# A minibinder against a SnoaL-like protein

The binder covers a stretch of a SnoaL-like protein from Actinomycetes where an exposed strand runs between helices, offering backbone hydrogen bonds, nonpolar patches and several glutamates. All structures and binding outcomes here come from computation, not measurement.

Target sequence: MEQNELADRYLAVWNEPDATKRRASVEELWTADGLHIVQPTEDVLKEASGLGFTVTFEAQGHEELATRIRLAYEEFVAGGGCTFKRVGTAMRLRDMVKIDWALVDADGTASAAGTGVLLLDDTGRIRRDYQFIA

Starting binder, 94 residues: MRRYHTVVVRFGRGFDPDEMADRVAAASERFPDLPFSVEVLPGDDDVESRDGPDDAEVAIRVRFDGWRPRIPDFRRLSPRQLAALRDFLQDVLR

The two are predicted to dock like this:
């Protein structure tokens, strides 16, 4: 799958209001053991570092992924009136796809932005999803 | 439909998973009103582990659930959640 098409389909899942369609897309795009890892905000990172441990926000497998995505949809899209949009073109390096995105409100103002790095398996499904959110 | 977000805390190598489970259970009894539940994750069963399963990196899954938070930011913890997690982990690590 072409990387811009993958990026657009990936982001569409996070914007999908129909829970059944959203779940079906998760099962289509991620492997069965697919992992979504997001970096915590800086305040959480500072606390973890002060205690000498690492903290990540993780979701693994289709059930946890669907829950993660539903919560993001409910908070940011449905509740916040925002949309996840691709910024620029996606970049591909072998089995790795880099996606820049923004969370855009109705006025066109970005309230958040991030960079996702997707590691694909040999069928083109996402096995690892690393999110760096600004 | 369940409402939760999950944090994974990793302690690095050198912790015995069975000892960690005992520590988590004891800490859970000491902190009965936590805003989260805790599960010790199984060790890495990778055959390539040089130190074996007992030396695998130990992690715990912390699931913040309960009555619906107002629209949770799954990347953030409230000051109350973070303080509770800190106090719990300090007790586990003693």

Each candidate adds mutations to the incumbent, the best design so far, and is compared with it. Mutations always refer to the binder.

## Y4→R and D73→K

What happens when first-strand Y4, which grazes target E64, T67 and L71, and loop residue D73, whose backbone bonds to target E75, both turn positive?

Predicted binding is weaker, and the starting design stays. Although the new charges might seem to suit nearby glutamates, the complex cannot be modelled reliably, leaving the cause open.

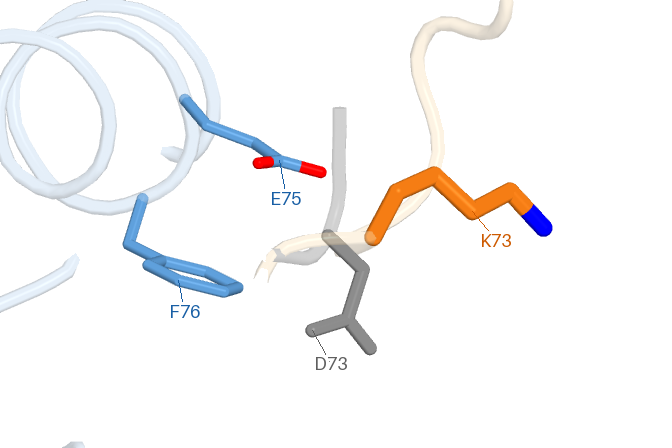
D73→K near target E75 and F76, with the old side chain gray, the new one orange and target residues blue. Only one of the repeated predictions is pictured each time, with dashes for its possible hydrogen bonds; a bond that most other predictions lack is treated as absent in the text.

## R10→F

First-strand R10 pairs its backbone with target T54 and forms a salt bridge with target E58. What does phenylalanine do here?

Predicted binding is about the same, so the mutation is not kept. F10 retains the backbone bond and rests against T54, while binder R50 takes up the bridge to E58, perhaps compensating.

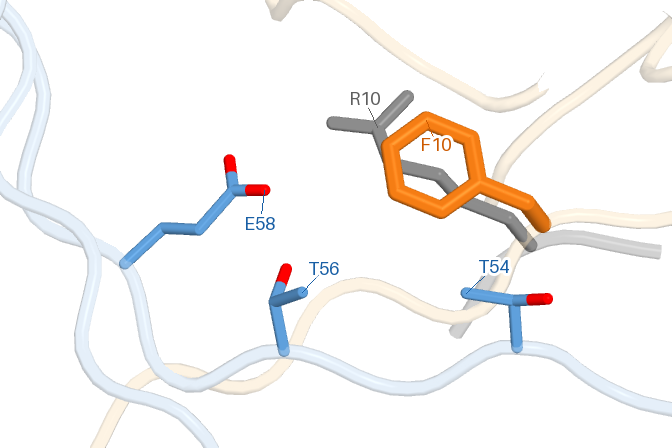
R10→F beside target T54, T56 and E58.

## P72→K and L82→F

Loop residue P72 brushes target L71 and E75, and L82, in the second helix, lies against target V44 and E47. How do lysine and phenylalanine fare?

This better predicted binder becomes the incumbent. K72 makes no lasting contact, while F82 meets target E47 and L51. The larger ring may cover this helix better, though neither mutation is tested alone.

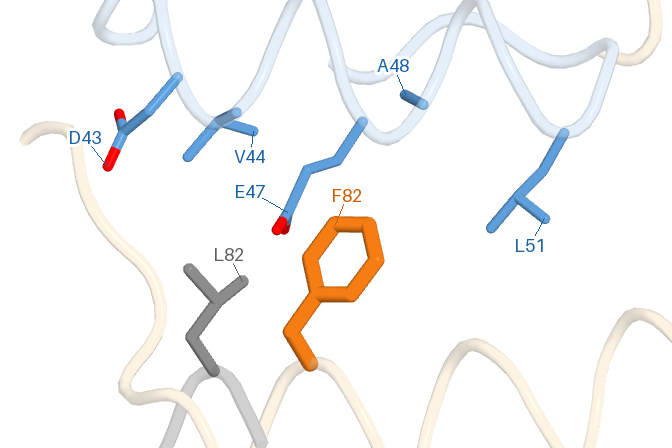
L82→F among target V44, E47 and L51.

## R10→Y, F11→I and P69→V

R10 holds target T54 and E58, its neighbor F11 skims target G52 and F53, and loop residue P69 sits on target L71. What if all three change?

The result is a large predicted loss, and the mutations are dropped. With no trustworthy model of the complex, none can be singled out.

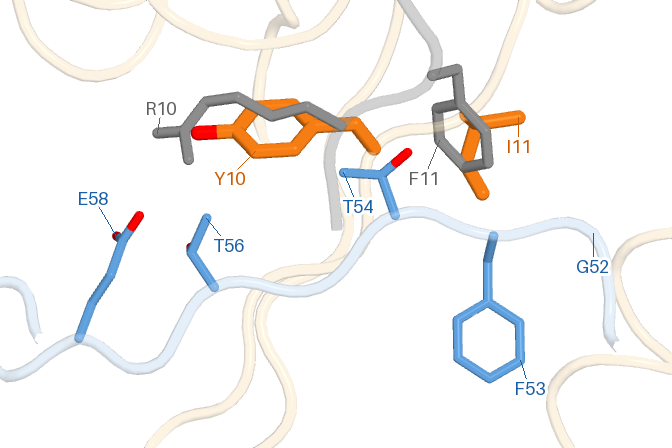
R10→Y and F11→I along target G52, F53, T54, T56 and E58.

## G12→D

G12, just past the first strand, has no regular target partner. Does aspartate make a difference?

It is expected to enhance affinity and is carried forward. D12 forms a backbone hydrogen bond with target G52, and binder F11 settles against target F53. Replacing flexible glycine probably steadies the backbone and extends the strand pairing.

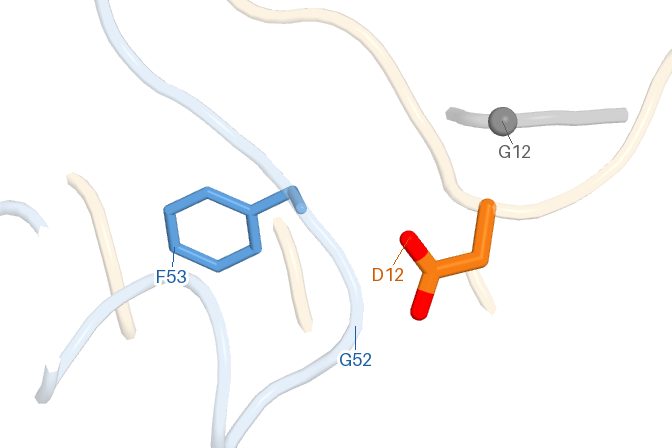
G12→D next to target G52 and F53.

## Y4→P and P69→A

Y4 now leans on and hydrogen-bonds to target T67, while P69 lightly touches target L71 and E75. What follows from proline and alanine?

Predicted binding is far weaker, and the incumbent stands. No dependable pose emerges. Proline lacks tyrosine's hydroxyl and may distort the strand, but P69→A could also contribute.

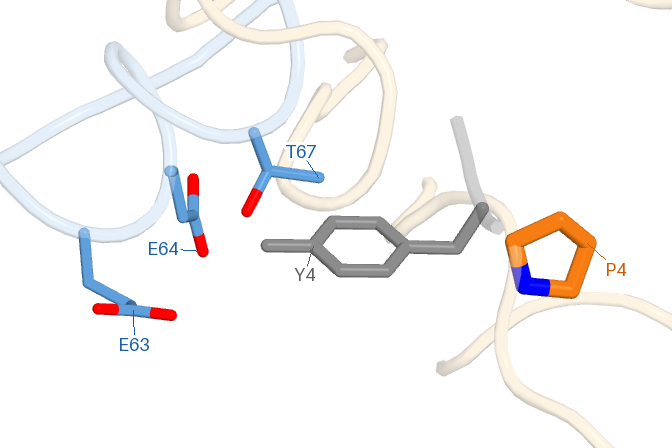
Y4→P, overlaid on the incumbent's pose, near target E63, E64 and T67.

## D55→R and I71→R

Loop residue D55 has no consistent target contact, whereas loop residue I71 touches target F76 and bonds through its backbone to target E75. How do arginines compare?

Expected affinity is essentially unchanged, and neither is kept. Neither arginine finds a stable partner, which suggests that I71's contacts are dispensable at this stage.

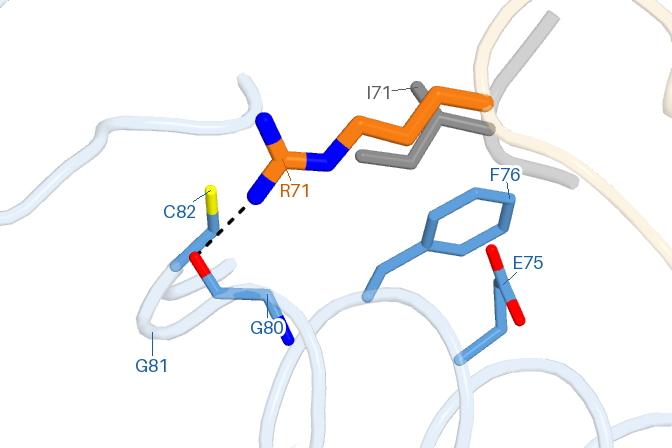
I71→R near target E75, F76 and C82.

## R2→P, T6→D and S28→R

The backbones of N-terminal R2 and first-strand T6 bond to target R70 and E58 respectively, while S28, in the first helix, has no regular contact. What does replacing them do?

It brings a predicted gain, and all three are adopted. Both backbone bonds persist, R28 finds no partner, and binder P69 meets target E75. D6 even sits near like-charged target E64, so the contacts do not readily explain the gain.

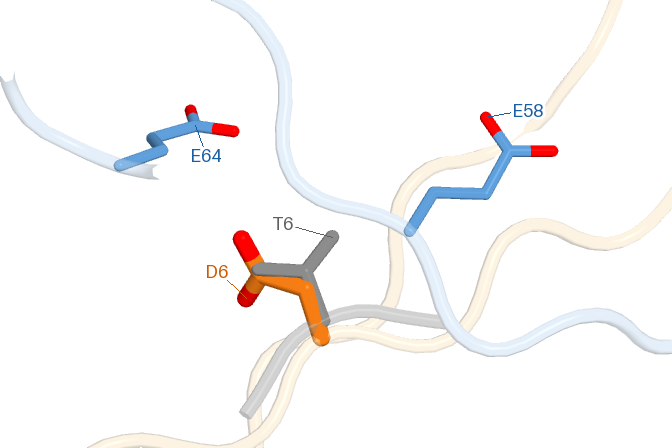
T6→D beside target E58 and E64.

## R10→W

Can tryptophan stand in for R10, the partner of target T54 and E58?

It gives a poorer predicted binder and is set aside. The backbone bond survives, and binder R50 bridges to E58 as it did with phenylalanine, so the missing charge is not a full explanation. The bulkier ring may fit less well.

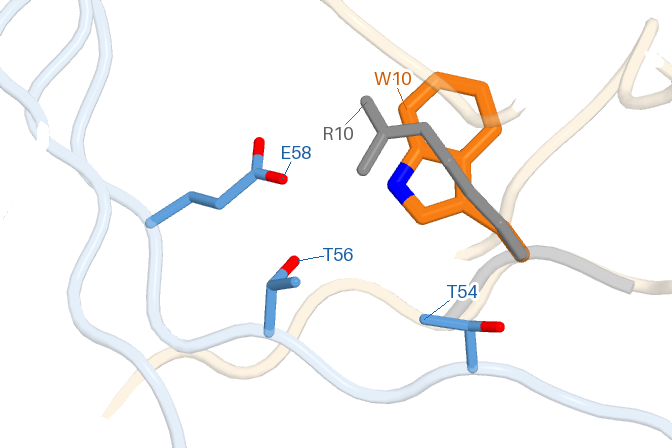
R10→W beside target T54, T56 and E58.

## V7→A and R63→F

First-strand V7 nestles against target V55 and F57, and third-strand R63 forms a salt bridge with target E64. What comes of alanine and phenylalanine?

They are expected to reduce affinity sharply and are discarded. A7 reaches only F57, F63 has no partner, and the binder's N-terminus leaves target R70. Both the thinner packing and the lost bridge are plausible causes.

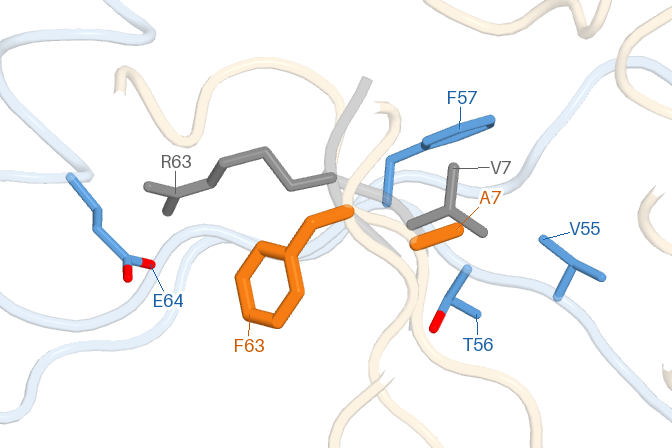
V7→A and R63→F with target V55, F57 and E64.

## R10→P and L93→M

R10 pairs with target T54 and bridges to target E58, while second-helix L93 just reaches target L51, G52 and F53. How do proline and methionine perform?

This is a much poorer predicted binder, without a reliable pose, and it is dropped. Proline has no backbone NH and probably disrupts strand pairing, although L93→M is not tested separately.

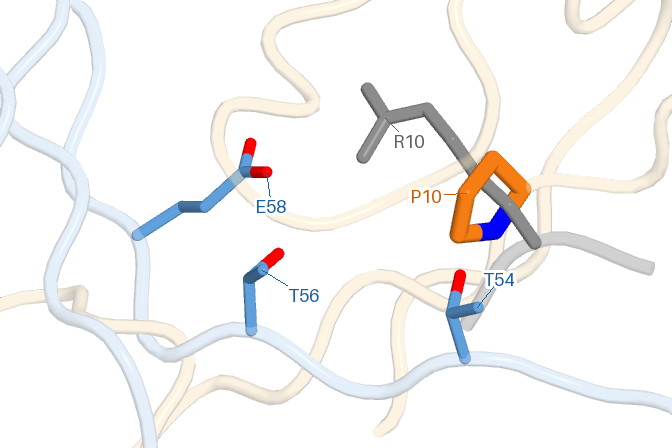
R10→P, overlaid on the incumbent's pose, by target T54, T56 and E58.

## F11→R, D46→Y and D51→L

F11 rests on target F53. In the loops, D46 bridges to target R128 and D51 has no regular partner. What is the effect of changing all three?

A large predicted loss leaves the incumbent in place. The binder's position is uncertain, but putting a charge against F53 or removing the salt bridge could each be costly.

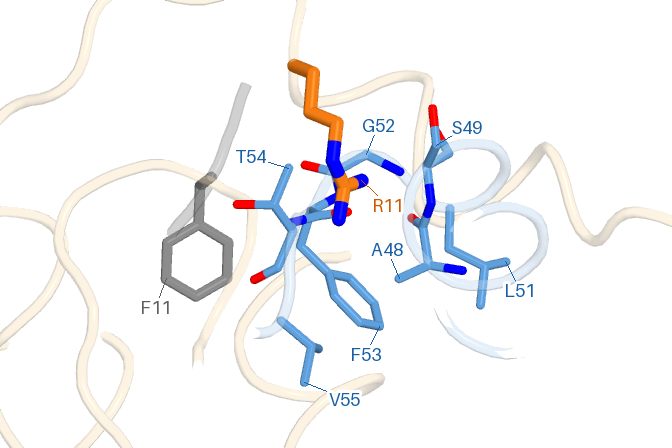
F11→R, overlaid on the incumbent's pose, near target L51, F53 and V55.

## R10→F and L89→M

What if R10, beside target T54 and E58, becomes phenylalanine while second-helix L89, against target F53, becomes methionine?

Predicted binding is much weaker, and neither is kept. F10 holds the backbone bond and M89 still touches F53, but binder F11 loses that ring. Since R10→F was neutral in an earlier design, suspicion falls on methionine or the combination.

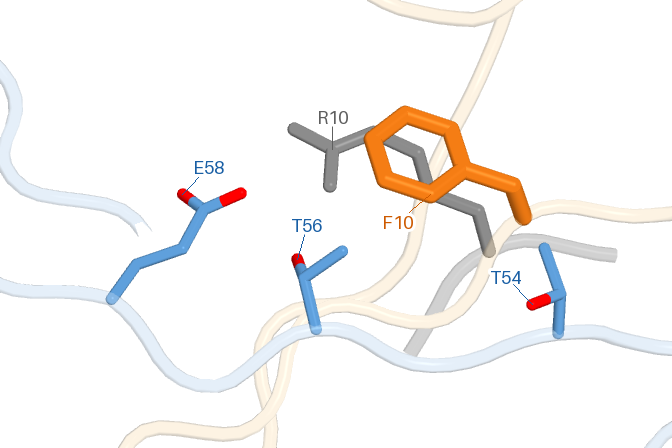
R10→F with target T54, T56 and E58.

## V8→H and K72→A

First-strand V8 pairs with target T56 and lies against target E58, while K72 has no lasting contact. Do histidine and alanine matter?

There is no clear predicted change, so the incumbent stays. H8 keeps valine's contacts and adds a hydrogen bond to E58, perhaps offset by binder D6 losing its backbone bond there. A72 is also unengaged.

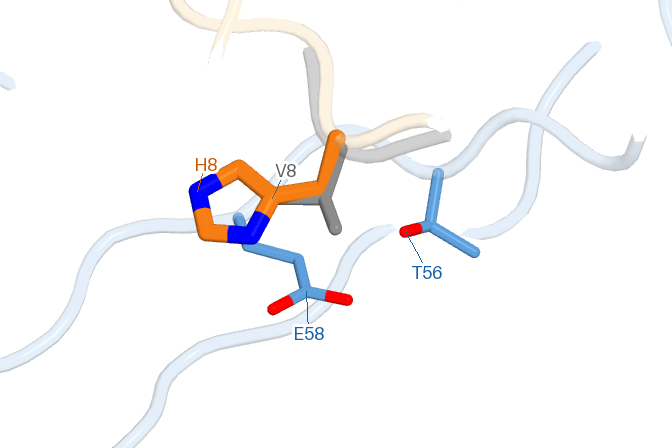
V8→H beside target T56 and E58.

## P2→L, R70→L and R75→K

P2's backbone bonds to target R70, and the binder's own R70, in a loop, grazes target E75 and F76. Binder R75 spans target P40, T41, F57, I133 and A134. How do the replacements fare?

They are expected to reduce affinity and are not adopted. Neither leucine engages, K75 keeps only T41 and I133, and binder Y4 loses target T67. The cost may be spread across these sites.

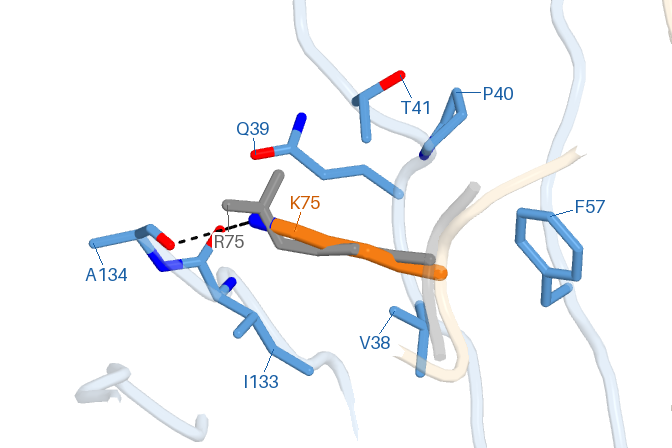
R75→K among target P40, T41, F57, I133 and A134.

## M1→E and P69→H

N-terminal M1 lies along target R70, and P69 touches target E75. What do glutamate and histidine bring?

The outcome is a predicted loss, and both are dropped. Neither holds a target contact, despite glutamate's charge complementing R70. Binder P2 and Y4 also lose their bonds, suggesting a loosened N-terminus.

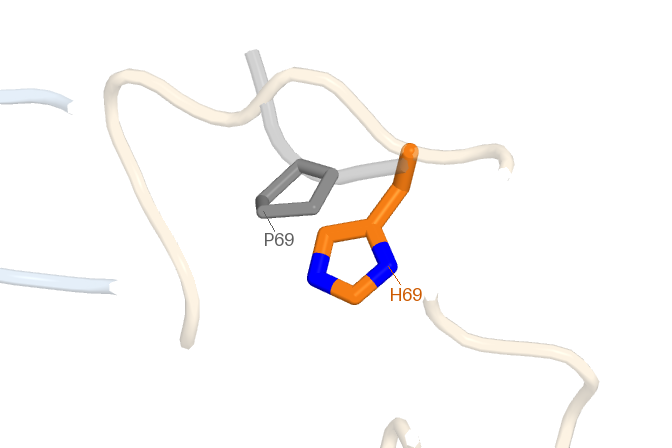
P69→H, with the old binder overlaid on the new pose and no target residue close enough to draw.

## V8→G, P69→Q and L89→W

V8 meets target T56 and E58, P69 target E75, and L89 target F53. What happens when they change together?

Predicted binding is far weaker, so the incumbent remains. No credible pose is available, but glycine may slacken the strand and tryptophan may crowd F53.

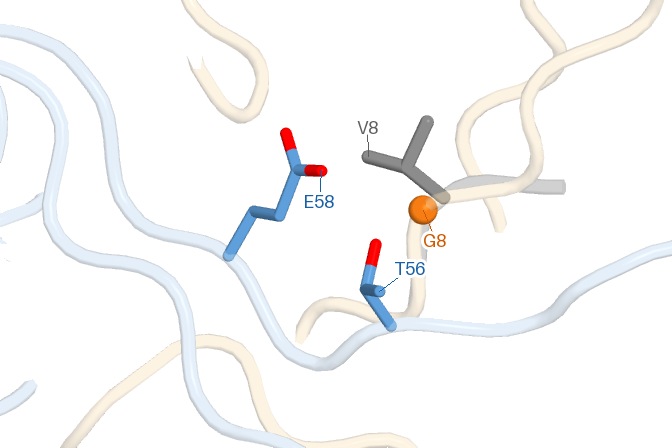
V8→G, overlaid on the incumbent's pose, by target T56 and E58.

## D16→A and R75→P

Loop residue D16 has no regular partner, whereas R75 touches target P40 and F57 and bonds to the backbone of target T41, I133 and A134. How do alanine and proline compare?

They make a better predicted binder, the new incumbent. A16 stays unengaged, and P75 sits against target V38 and I133. Binder R76 covers much of R75's former site, and binder I71 reaches target L103 and S111. Proline may set the loop in a better shape, though its effect is not isolated.

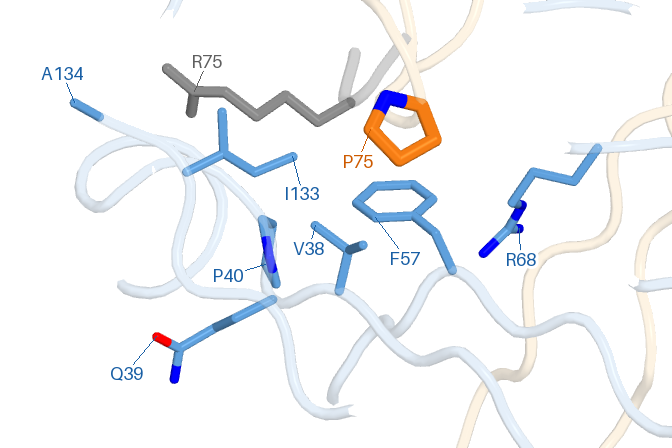
R75→P among target V38, P40, F57 and I133.

## L89→V

Does valine serve in place of L89 against target F53?

Predicted binding is weaker, and leucine stays. V89 still touches F53, but binder F11 no longer does, as in the candidate with methionine. Leucine's shape seems to support the packing around this ring.

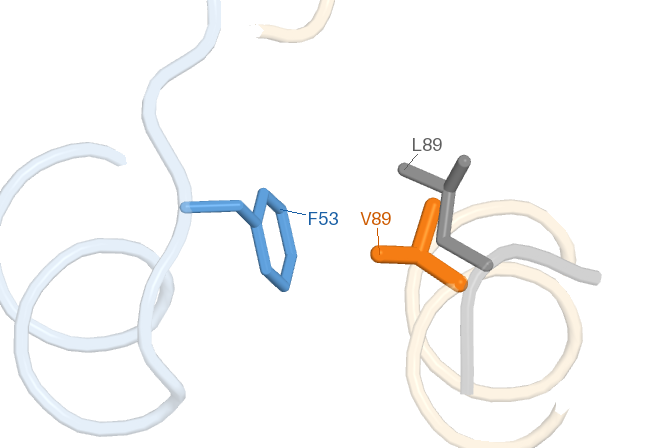
L89→V beside target F53.

## What this target wants

The best design carries R2→P, T6→D, G12→D, D16→A, S28→R, P72→K, R75→P and L82→F. It is a far better predicted binder than the start, with a confidently modelled interface.

Final sequence: MPRYHDVVVRFDRGFAPDEMADRVAAARERFPDLPFSVEVLPGDDDVESRDGPDDAEVAIRVRFDGWRPRIKDFPRLSPRQFAALRDFLQDVLR

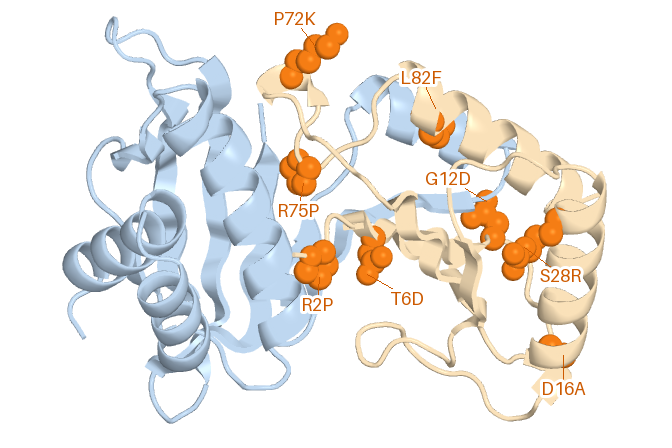
The final complex, with the target pale blue, the binder pale orange and side chains that differ from the start as orange spheres.

The predictions favor continuous backbone pairing of binder positions 6, 8, 10 and 12 with target E58, T56, T54 and G52. Alongside it they favor nonpolar side chains: binder V7 on target V55 and F57, binder V9, F11 and L89 around target F53, and binder F82 on the adjoining helix.

The best model also places binder arginines 10, 63 and 86 against target E58, E64 and E47, and binder Y4 on target T67. A largely nonpolar loop of P69, I71, F74 and P75 covers the target from F76 to I133, with binder R76 bonding to target backbone.

The predictions argue against tryptophan at binder position 10 and valine at 89. Less certainly, since these mutations come in groups, they discourage proline or glycine in the first strand, shrinking V7, and replacing F11 or P69.